# Nanobody contacts on a VapC family toxin

A helical tyrosine, with a glutamate one turn further along, marks the site considered here on a type II toxin-antitoxin VapC family toxin from Methanospirillum. The binder is a 114-residue nanobody. All structures and effects on binding described below come from prediction, and none from experiment.

Target sequence: MTSTSMTKSDIVFVDTSALYALFNESDMDHLSAITCMHELTQNQCSFIISNFIVDEIYTLLLTKVNRSVALKITEYLISEWVVERISYEDEQRAMSILKSSKDKSYSYTDSTSFALMERLGIKYAFAFDKHFQQYGLKVFFH

Starting nanobody: QVQLVESGGGLVQVGGSLRLSCVVSGSLSGPGDMGWYRQAPGKRREMVADILSLGITFYAGSVKGRFTISRDNAKKTSYLQMNNVKPEDTGVYYCRLKYRLSYWGQGTQVTVSS

Numbering is sequential along each chain and follows no antibody scheme. Each step makes replacements in the template, the best design so far, and is compared with it.

At the outset, the nanobody's D33 (CDR1) and L54 (CDR2) meet that tyrosine, target Y76, while its S53, Y99 and R100 gather around the glutamate, target E80. Framework and CDR2 side chains also cover the target helix bearing I34, H38 and T41.

## CDR1 and the flanks of CDR3

Following G32->R + D33->F, the binder is predicted to bind far less tightly. In the template, D33 rests against target Y76 and hydrogen-bonds to it, while G32 grazes target E80. Phenylalanine cannot keep that bond, and arginine may crowd the loop. The variant has no reliable pose, so both explanations are inferences.

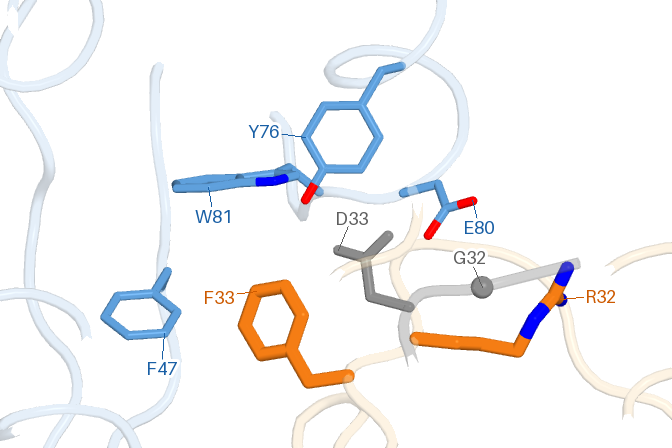
D33->F and G32->R near target Y76, E80 and W81, with old side chains gray, new ones orange and target residues blue. Each close-up shows one of several predicted models, with close polar atoms joined by dashes; only those that persist from model to model count as bonds in the text.

For the G32->K + D33->G + R96->H variant, predicted binding deteriorates sharply. Glycine removes the side chain that holds target Y76, and histidine shortens the CDR3 residue lying on target T41. A lysine near target E80 might seem attractive, but no credible complex emerges to support it.

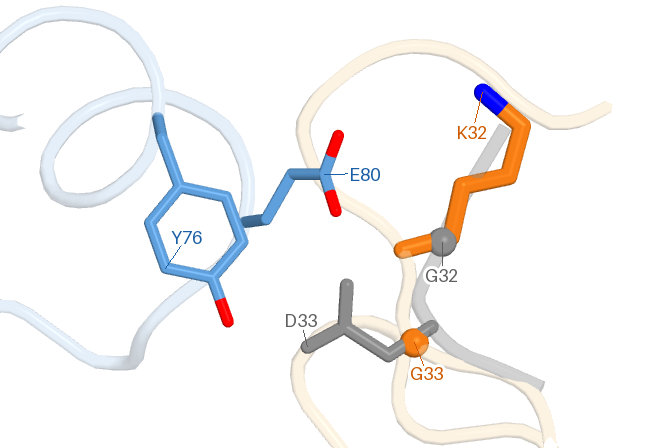
G32->K and D33->G, laid onto the template's pose, with target Y76 and E80.

Consider R96->S + L101->Y, which greatly weakens modelled binding. These CDR3 positions originally lean on target T41 and M6, respectively. Serine may be too short to reach T41, or tyrosine may fit poorly near M6; the placement is too uncertain to tell.

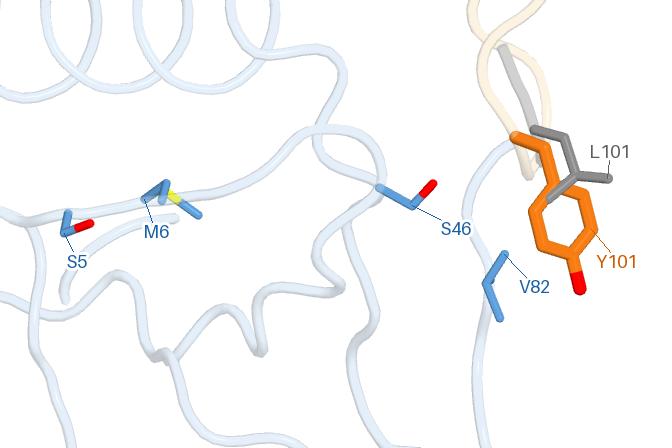
L101->Y with target S5, M6, S46 and V82.

## The loops around target Y76 and E80

Following L52->P + Y99->R, the binder is expected to hold the target much more weakly, with no dependable pose. Y99 lies against target E80 and hydrogen-bonds to the backbone of target S79, a geometry that arginine may not reproduce despite its complementary charge. Proline could also distort CDR2, where L52 only brushes target F23 and Y76.

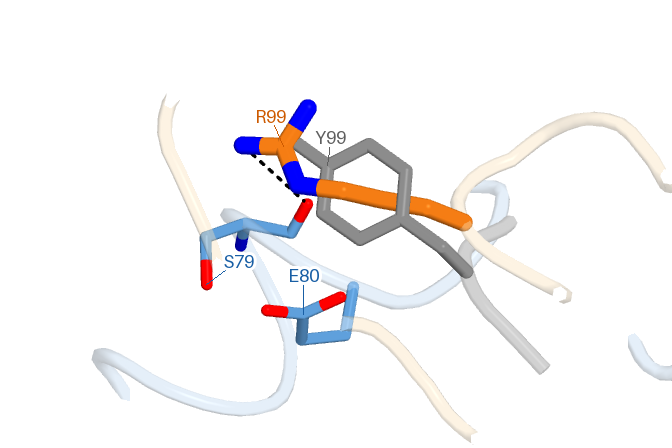
Y99->R with target S79 and E80.

For D33->N + F58->L, computed binding falls steeply and the pose becomes uncertain. Asparagine keeps the shape of aspartate and would remove its possible repulsion with target E80, but it changes the hydrogen bonding offered to target Y76. Leucine gives up the CDR2 ring that covers target I34 and H38. Either could be responsible.

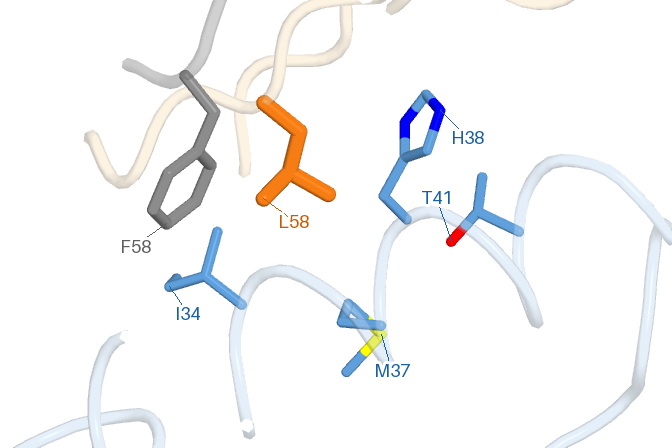
F58->L with target I34, M37, H38 and T41.

Consider G32->K + K98->I + R100->I, which leaves predicted binding far poorer and the binder without a settled position. G32 and K98 make only glancing contacts, whereas R100 hydrogen-bonds to the target backbone at I78, S79 and W81. Isoleucine has no side-chain donors, making that loss a plausible cause.

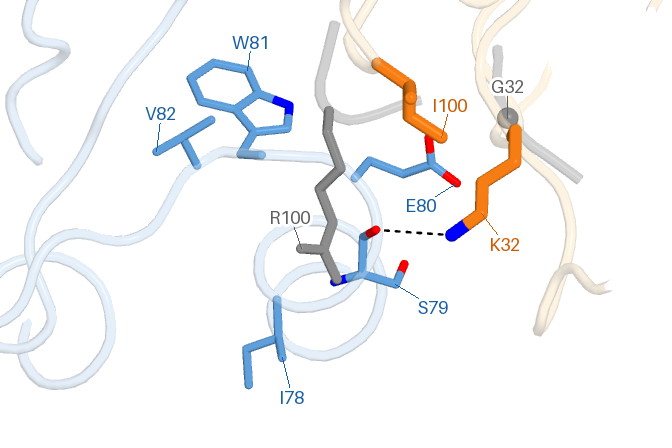
R100->I and G32->K with target I78 through V82.

Following L52->F + Y99->S, the binder is predicted to bind far more weakly. Serine retains a hydroxyl but lacks the ring that covers target E80 and the length to reach target S79 as tyrosine does. Without a trustworthy pose, the fit of F52 cannot be judged.

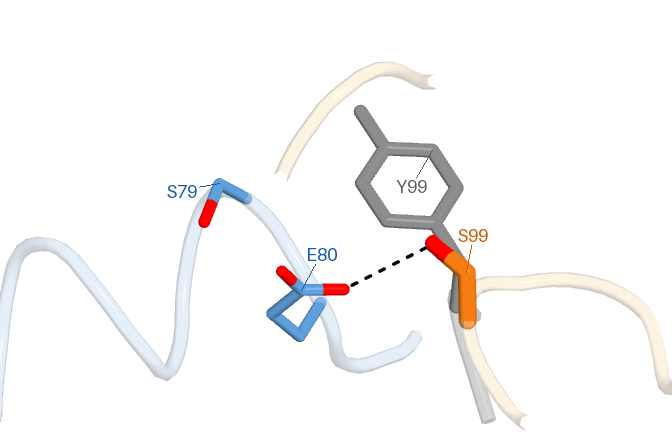
Y99->S with target S79 and E80.

For the L52->F + L101->F variant, predicted binding improves. Where leucine scarcely reached the target, F52 packs against its F23, M37 and Y76, a surface well suited to an aromatic ring. F101 trades target M6 for V82, and framework W104 gains contact with target T41. The shared L52->F suggests that Y99->S caused the preceding loss, although it does not apportion this gain. This variant becomes the template.

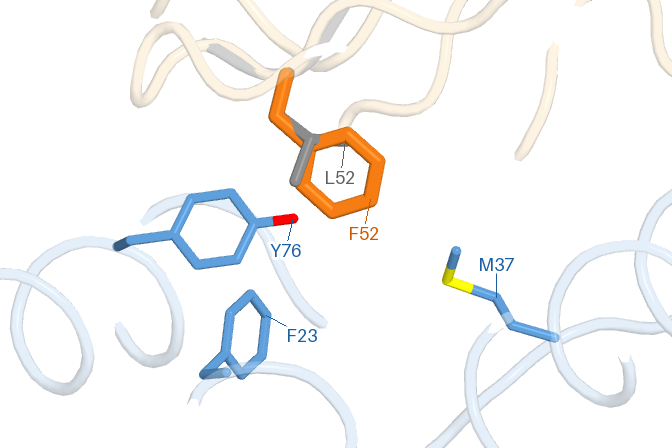
L52->F with target F23, M37 and Y76.

Consider P31->K + D33->Q, which severely reduces computed binding and yields no reliable complex. P31 only skims target E80. Glutamine can form hydrogen bonds, but it is longer than aspartate and uncharged, and may miss target Y76.

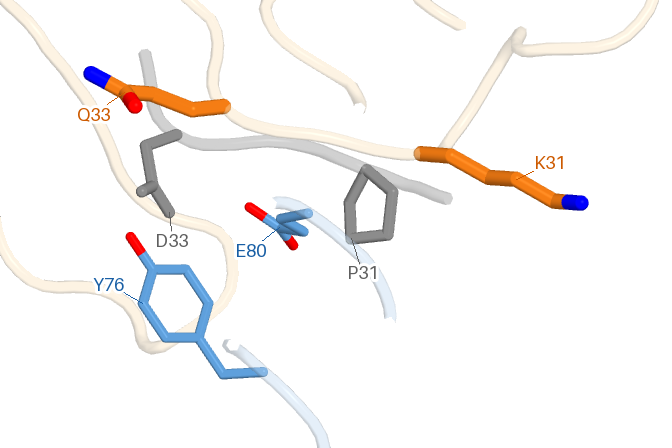
D33->Q and P31->K with target Y76 and E80.

## CDR3 and the framework along the target helices

Following P31->I + K98->R + F101->L, the binder is predicted to bind more tightly. The new side chains do little to explain this: I31 still grazes target E80, R98 lightly touches target T41, C45, F47 and E80, and the restored L101 has no steady partner.

The pose shifts, however. Framework Y37 exchanges packing on target T41 and Q42 for a hydrogen bond to the T41 backbone and packing on target Q44. The backbone of binder R45 bonds to Q44, while binder R44 loses a salt bridge to target E39. All three replacements enter the template.

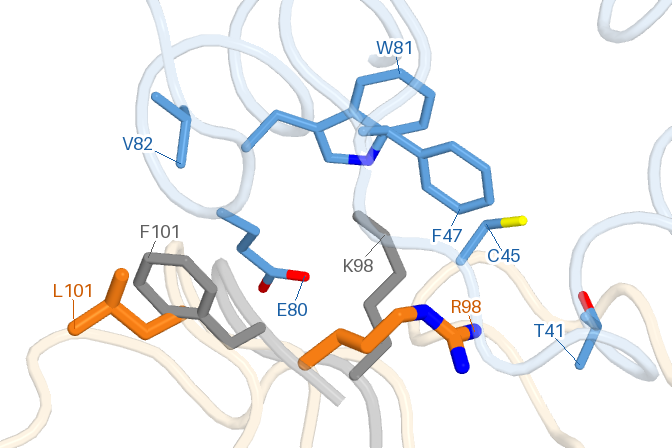
K98->R and F101->L with target T41, F47, E80 and V82.

For L54->P + R100->I, modelled binding deteriorates greatly, and no stable placement is found. L54 in this template nestles against target F23, K72 and Y76, which proline would probably cover less well. Isoleucine again removes the arginine side chain that reaches toward the target backbone at I78 and S79.

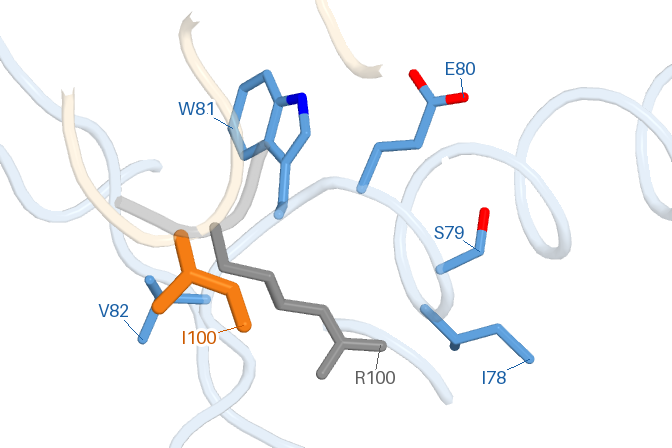
R100->I, laid onto the template's pose, with target I78 through V82.

Consider G30->A + D33->E + Y99->L, which makes expected binding much worse. Glutamate preserves the charge, but its extra length may misalign it with target Y76 or bring it closer to target E80. Leucine replaces the flat ring resting on E80, and alanine restricts a glycine at the fringe of the interface. The pose is too doubtful to separate these effects.

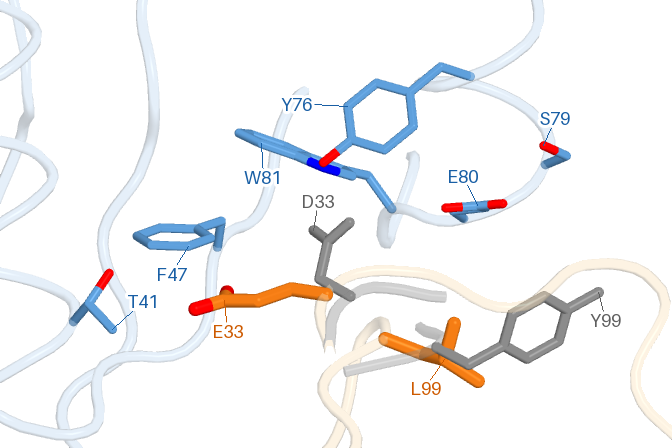
D33->E and Y99->L, laid onto the template's pose, with target Y76, S79 and E80.

Following G32->S + F58->I + R96->T, the binder is predicted to lose much of its affinity, with no convincing pose. F58 now spans target I34, M37 and H38, and R96 hydrogen-bonds to the target backbone at Q44 and C45. Both incoming branched side chains have less reach, while serine may constrain CDR1.

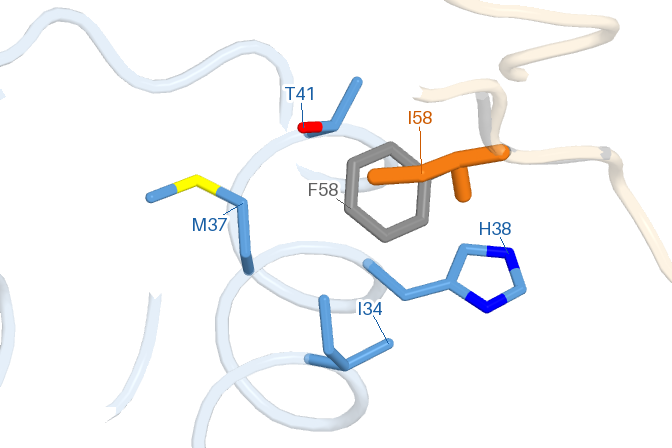
F58->I, laid onto the template's pose, with target I34, M37, H38 and T41.

For the D33->M + R96->I variant, predicted binding drops heavily and the complex is unresolved. Both replacements put nonpolar groups where polar ones made hydrogen bonds, to target Y76 and to the target backbone at Q44 and C45. Added hydrophobicity apparently does not compensate.

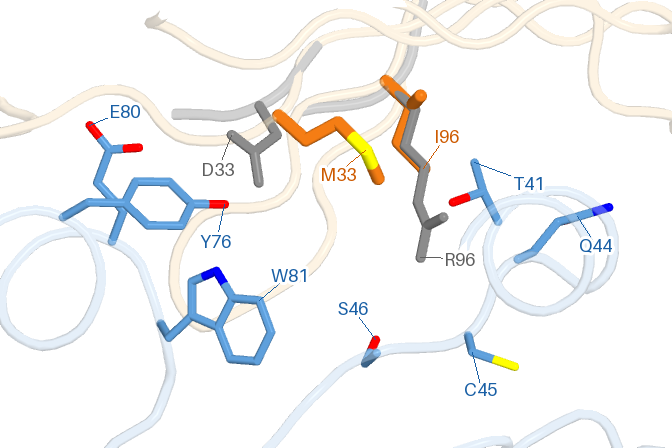
R96->I and D33->M, laid onto the template's pose, with target Q44, C45 and Y76.

Consider R98->Q + Y99->R, which sharply lowers computed affinity and leaves the pose undetermined. The pair moves a positive charge one place along CDR3 and removes the ring from target E80. Since R98 touches the target only lightly, the lost tyrosine is the likelier cause.

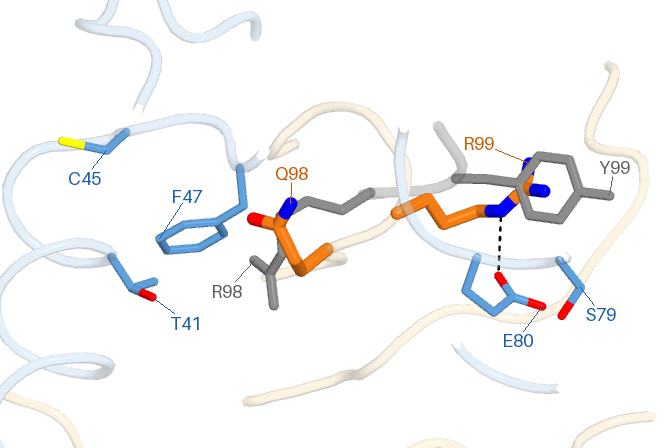
R98->Q and Y99->R with target T41, F47, S79 and E80.

## CDR2 and its neighboring loops

Following D50->S + Y99->Q + R100->E, the binder is expected to bind far less tightly, again without a credible pose. Serine shortens the CDR2 residue resting on target T41, and glutamine removes the ring on target E80. Glutamate cannot donate hydrogen bonds to the target backbone as arginine does, and may repel E80.

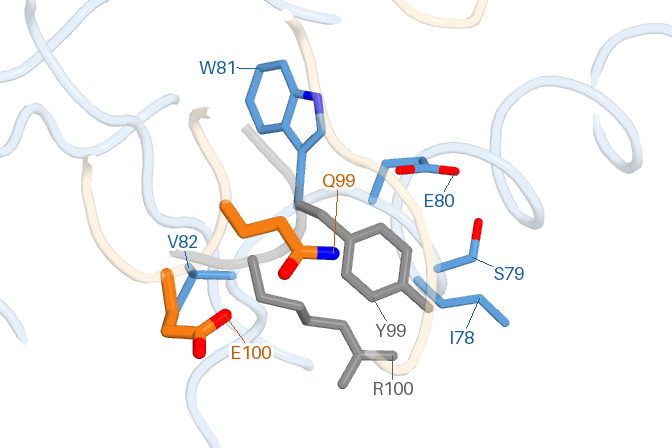
R100->E and Y99->Q with target I78 through V82.

For D33->R + F52->N, predicted binding deteriorates severely. Arginine could in principle pair with target E80, but it displaces the compact partner of target Y76. Asparagine puts a small polar group where F52 meets the hydrophobic target M37. No reliable complex shows which matters more.

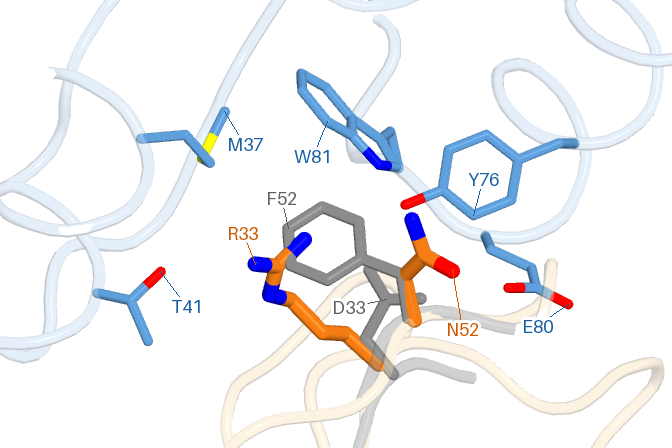
D33->R and F52->N, laid onto the template's pose, with target M37, Y76 and E80.

Consider I56->W + R96->Q, which improves modelled binding. The larger tryptophan keeps isoleucine's contact with target F23 and extends to target E25. Q96 gives up arginine's hydrogen bonds to the target backbone and settles on target T41, so those bonds appear dispensable.

The pose shifts again: binder Y37 returns to target T41 and Q42, binder M47 packs against target H38, and the framework's hydrogen bonds to target Q44 and the T41 backbone disappear. Broader aromatic packing plausibly helps, though neither replacement is tested alone. Both are retained.

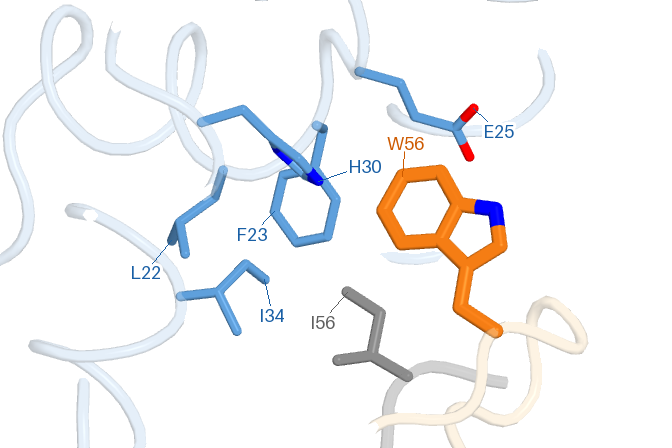
I56->W with target L22, F23, E25, H30 and I34.

## The interface as a whole

The best design carries P31->I, L52->F, I56->W, R96->Q and K98->R. It is predicted to bind far better than the starting nanobody, and its modelled interface is confident.

Final nanobody: QVQLVESGGGLVQVGGSLRLSCVVSGSLSGIGDMGWYRQAPGKRREMVADIFSLGWTFYAGSVKGRFTISRDNAKKTSYLQMNNVKPEDTGVYYCQLRYRLSYWGQGTQVTVSS

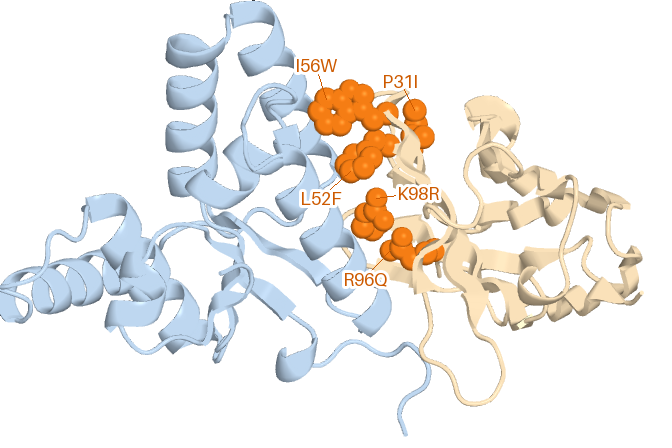
The whole final complex, with the target pale blue, the binder pale orange and side chains that differ from the start as orange spheres.

The predictions favor broad hydrophobic coverage from CDR2: F52, L54 and W56 around target F23, and F58 over target I34 and H38. Nearby, binder D50 hydrogen-bonds to H38, while Y37, Q96 and W104 enclose target T41. Position 96 accommodates arginine or glutamine, both long and polar; variants with shorter or branched residues there fare poorly.

Around target Y76 and E80, the predictions favor keeping the original chemistry: a short carboxylate at binder position 33 for Y76, a tyrosine ring at 99 and a serine hydroxyl at 53 for E80, and an arginine at 100 to bond with the adjoining target backbone. Every variant that replaces D33, Y99, R100, F58 or G32 loses its reliable pose, although each has other replacements too, so no single requirement is proven. On this evidence, the changes to avoid are prolines in CDR2, smaller side chains in place of its rings, and exchanging established contacts for positive charge near target E80.